User: The target is an ankyrin repeat protein from Megamimivirinae, possibly just one domain: MDRMMYKIITPETDIITDETYHDTSFTNSNLYSYDGSCFRGGIYFTTIKYVLKYINCGTHLVEVHLPVNDPDFKFRSSSIHDGGITDITYRANKVIFKNPKPLNKIETFNFLLENGADLQNYYQDLLEWSIDHNNITILNWLLKFNIQLPDIKYHDILIHCLARNNFDAYKFLIDENKNIKNNKYITNLADDWRIKREKNFSEYITDVLNRS

The starting design is a 66-residue minibinder: EPTQREHIINHATRQLRKWQRKYPHKGSIGDQSAAVYRYLKEMLPFESEETLNSLMNEVVSRYRKQ

What is the site like?

Reply: It is mostly helical, with loops at its edge. The binder's first helix runs past the target's nonpolar Ile159 and Trp193 and acidic Asp125 and Glu128. All structures and binding effects here are model predictions, not experimental findings.

User: The first trial takes binder histidine 7 to tyrosine. Gain, loss, or wash?

Reply: A predicted wash, so the start remains the working design. In the first helix, His7 rests against the target's His155 and Ile159. Tyrosine keeps both, hydrogen-bonds to His155 and reaches Tyr185 and Ile186, with no apparent payoff.

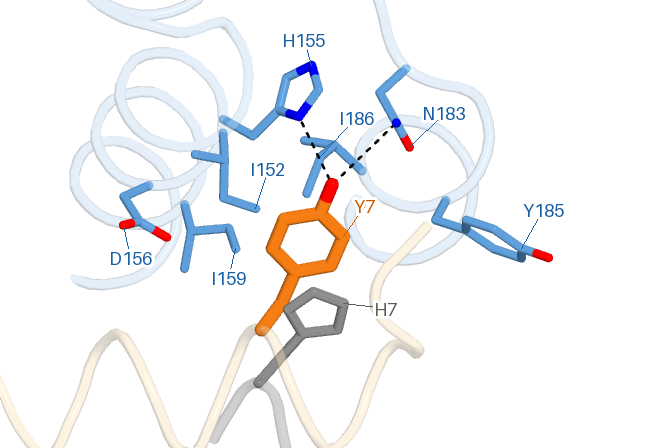
Histidine 7 to tyrosine near target His155 and Ile159, with the old side chain gray, the new orange and target residues blue. Only one of the repeated predictions is pictured each time, with dashes for its possible hydrogen bonds; a bond that most other predictions lack is treated as absent in the text.

User: With isoleucine 29 to serine, would the binder hold on more firmly?

Reply: No, about as firmly as before in the model, so Ile29 stays. Neither side chain makes lasting target contact from this second-helix position.

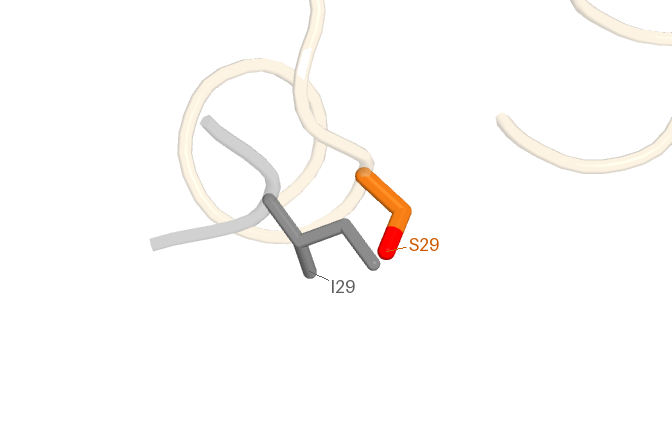
Isoleucine 29 to serine, with no target residue close enough to draw.

User: Do asparagine 10 to methionine and histidine 11 to glutamine together improve or spoil binding?

Reply: They are predicted to spoil it badly and are dropped. Asn10 has no steady partner, while His11 lies against the target's Ile159 and His160. The variant cannot be placed reliably, and neither edit can be blamed alone.

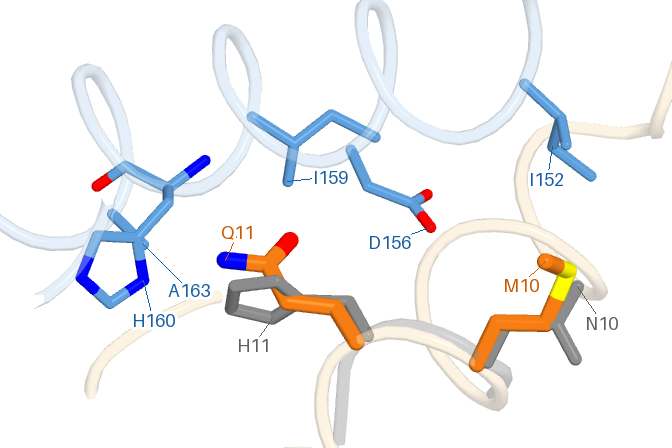
Both edits, at 10 and 11, laid onto the earlier pose near target Asp156, Ile159 and His160.

User: Quick check on glycine 27 to asparagine: gain, loss, or wash?

Reply: A predicted loss, so glycine stays. This loop residue grazes the target's Asp35 and Ser37, and asparagine adds a hydrogen bond to Ser37. The contacts don't explain the loss; perhaps the loop needs glycine's flexibility.

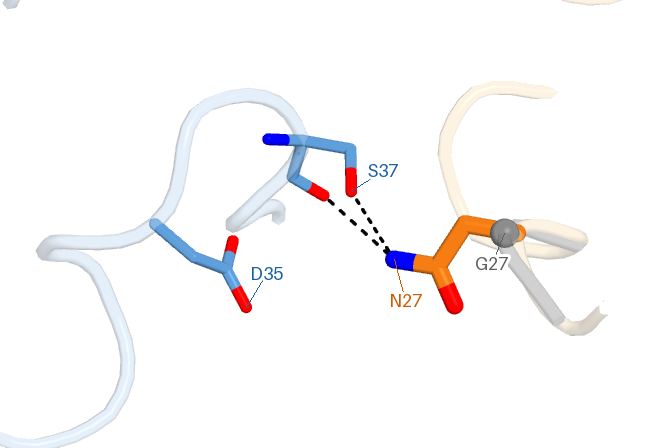
Glycine 27 to asparagine beside target Asp35 and Ser37.

User: Would glutamine 4 to glycine plus isoleucine 8 to glutamate tighten the grip?

Reply: No, the predicted grip is looser, and both are discarded. Gln4's faint contact with the target's Trp193 and Lys196 disappears, Glu8 only brushes Trp193 where Ile8 sits against it, and the binder shifts. Charge beside that ring, or glycine destabilizing the helix, could be responsible.

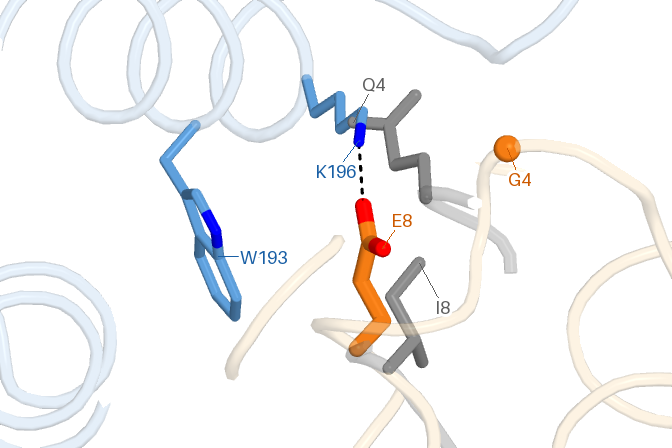
Glutamine 4 to glycine and isoleucine 8 to glutamate near target Trp193 and Lys196.

User: Does histidine 25 to isoleucine help or harm binding?

Reply: It harms predicted binding, so His25 stays. From the loop, histidine leans on the target's Phe39, whereas isoleucine finds no steady partner. A flat ring may fit better here.

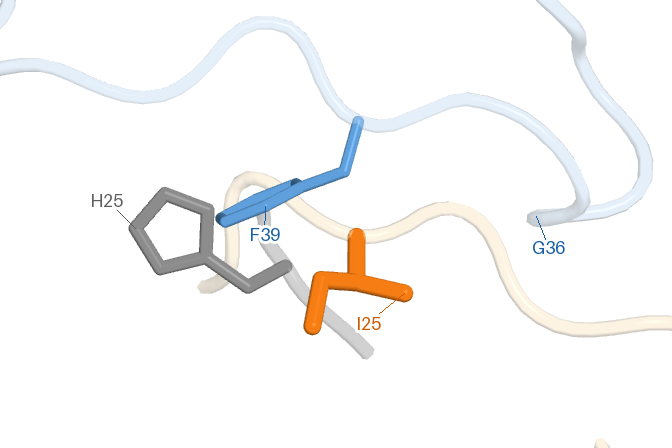
Histidine 25 to isoleucine near target Gly36 and Phe39.

User: Glutamine 15 to methionine: gain, loss, or wash?

Reply: A wash in the model, and it is not kept. Gln15, in the first helix, skims the target's Glu128 and His160. Methionine similarly skims His160 and Arg164, apparently adding little.

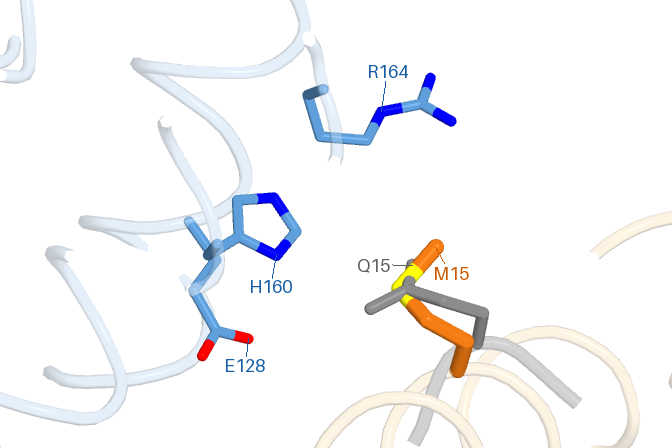
Glutamine 15 to methionine near target Glu128, His160 and Arg164.

User: Would glutamine 15 to glutamate with proline 24 to histidine give a firmer hold?

Reply: Yes, a firmer predicted hold, and both enter the working design. Glu15 forms a salt bridge with the target's Arg164, despite nearing the like-charged Glu128. In the loop, His24 settles against the target's Tyr44, where proline has no steady contact. Either or both may help.

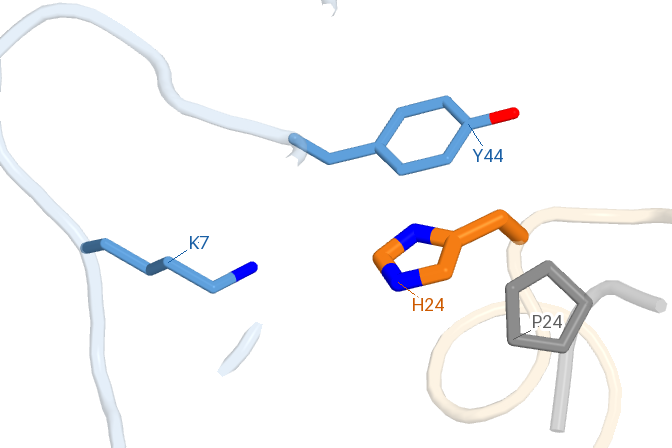
Proline 24 to histidine near target Lys7 and Tyr44.

User: Do arginine 14 to asparagine and lysine 41 to valine improve or spoil binding?

Reply: They spoil it severely in the prediction and are dropped. Arg14 lies against the target's Gln124 and forms salt bridges with Asp125 and Glu128, while Lys41, in the second helix, has no steady partner. No dependable binding arrangement emerges for the variant. Losing arginine's charge is the likelier cause, though it is not isolated.

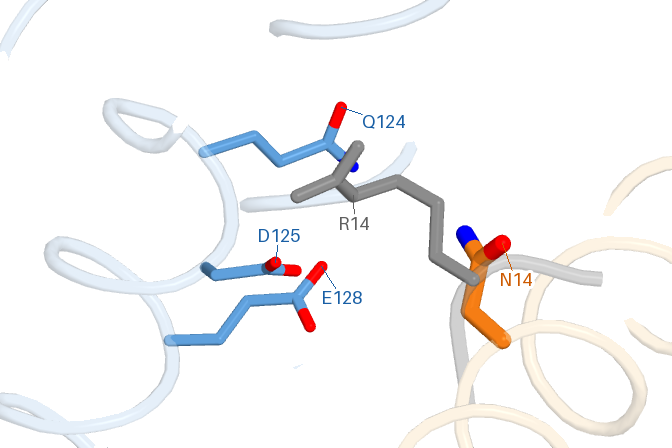
Arginine 14 to asparagine near target Gln124, Asp125 and Glu128.

User: And lysine 18 to threonine: gain, loss, or wash?

Reply: A large predicted loss, so Lys18 stays. Lysine reaches from the first helix to form a salt bridge with the target's Glu128. Short, neutral threonine touches Asn56 instead, and binder His25 loses contacts too. This acidic patch seems to need a long, positive partner.

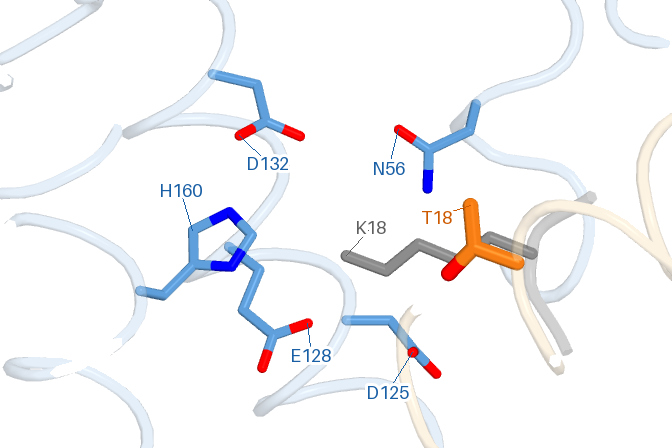
Lysine 18 to threonine near target Asn56, Asp125 and Glu128.

User: With asparagine 10 to arginine, would the binder hold on more firmly?

Reply: Yes, more firmly in the model, and Arg10 joins the working design. Asn10 only grazes the target's Asp156. Arginine forms a salt bridge with it and lies against Ile152, so both charge and length probably help.

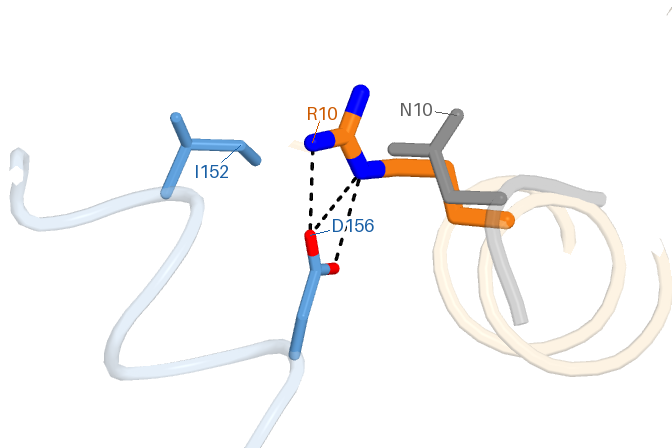
Asparagine 10 to arginine beside target Ile152 and Asp156.

User: Does histidine 11 to glutamine, with phenylalanine 46 to aspartate, help or harm?

Reply: The pair greatly harms predicted binding and is discarded. Gln11 hydrogen-bonds to the target's His160 but gives up histidine's contacts with Ile159 and Ala163. In the later loop, Phe46 rests on the target's Glu198 and Lys199, while aspartate merely brushes Lys196. Both trials containing Gln11 fare very poorly, but neither isolates it.

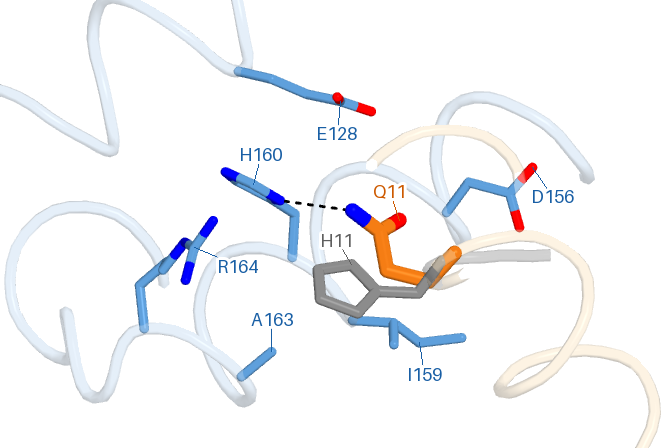
Histidine 11 to glutamine near target Ile159, His160 and Ala163.

User: Histidine 7 to tyrosine, on the current working design: gain, loss, or wash?

Reply: Again a predicted wash, so His7 stays. Tyrosine trades a hydrogen bond to the target's Tyr185 for one to His155, and additionally touches Ile152, Ile186 and Leu189. Either ring seems adequate.

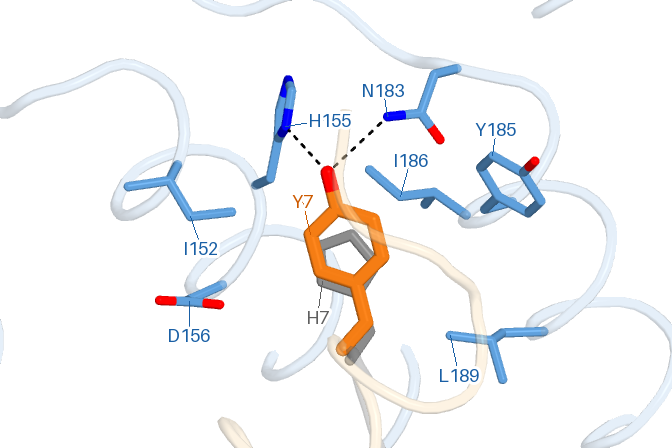
Histidine 7 to tyrosine near target His155, Tyr185, Ile186 and Leu189.

User: Would glutamate 15 to lysine plus phenylalanine 46 to leucine tighten the grip?

Reply: No, the predicted grip is far weaker, and neither is kept. Lys15 replaces the salt bridge to the target's Arg164 with a like-charge encounter. Leu46 leaves Glu198 and Lys199 and scarcely reaches Arg197. Repulsion, the missing ring or both could explain it.

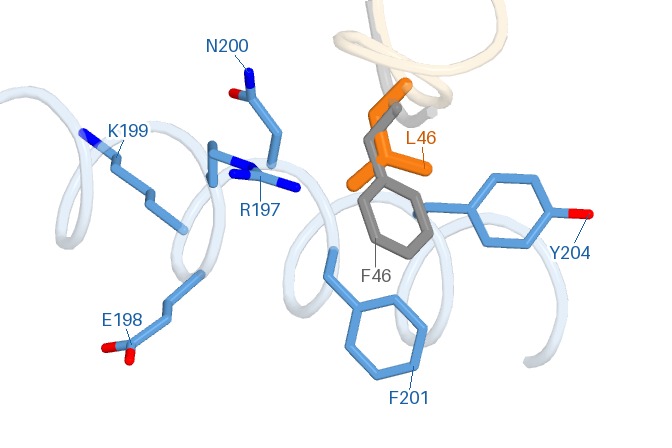
Phenylalanine 46 to leucine near target Arg197, Glu198 and Lys199.

User: Does methionine 43 to leucine improve or spoil binding?

Reply: It seems to do neither in the model, so Met43 stays. This second-helix residue swaps contact with the target's Trp193 for Ala163, plausibly an even exchange between nonpolar partners.

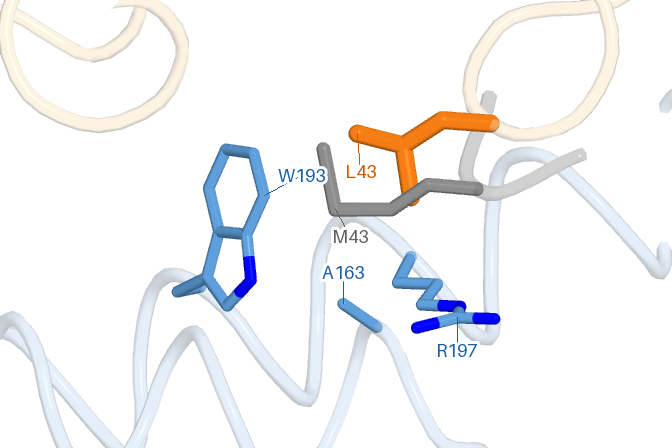
Methionine 43 to leucine near target Ala163, Trp193 and Arg197.

User: Which design comes out best overall?

Reply: The one carrying asparagine 10 to arginine, glutamine 15 to glutamate and proline 24 to histidine: EPTQREHIIRHATRELRKWQRKYHHKGSIGDQSAAVYRYLKEMLPFESEETLNSLMNEVVSRYRKQ

It is predicted to bind better than the start, with a confidently modelled interface.

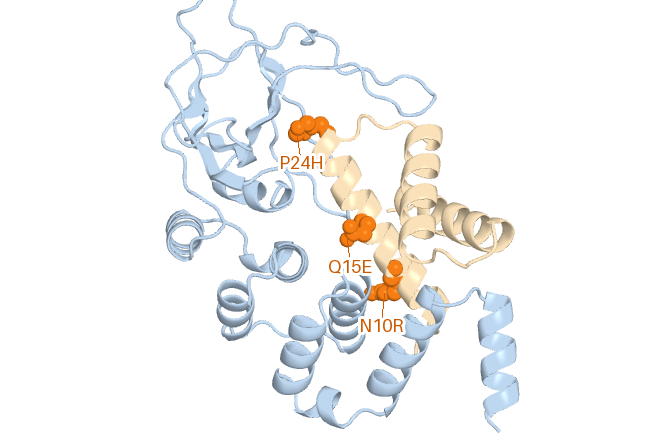
The final complex, target pale blue and binder pale orange, with side chains that differ from the start as orange spheres.

User: What does this target want from a binder?

Reply: The predictions favor long, positive side chains along the first helix: Arg10 against the target's Asp156, and Arg14 and Lys18 against its Asp125 and Glu128 patch. Single edits support positions 10 and 18. Paired edits suggest, less certainly, keeping Arg14, glutamate at 15 facing the target's Arg164, and nonpolar Ile8 on its Trp193, along with rings at 11, 24 and 46.

They also favor Gly27 and His25 in the binder's loop, while positions 7, 29 and 43 tolerate the alternatives tried. They argue against short, neutral residues at the acidic patch and, tentatively, against positive charge at 15, negative charge at 8 or removing the rings at 11 and 46. Extra contacts alone do not ensure better predicted binding.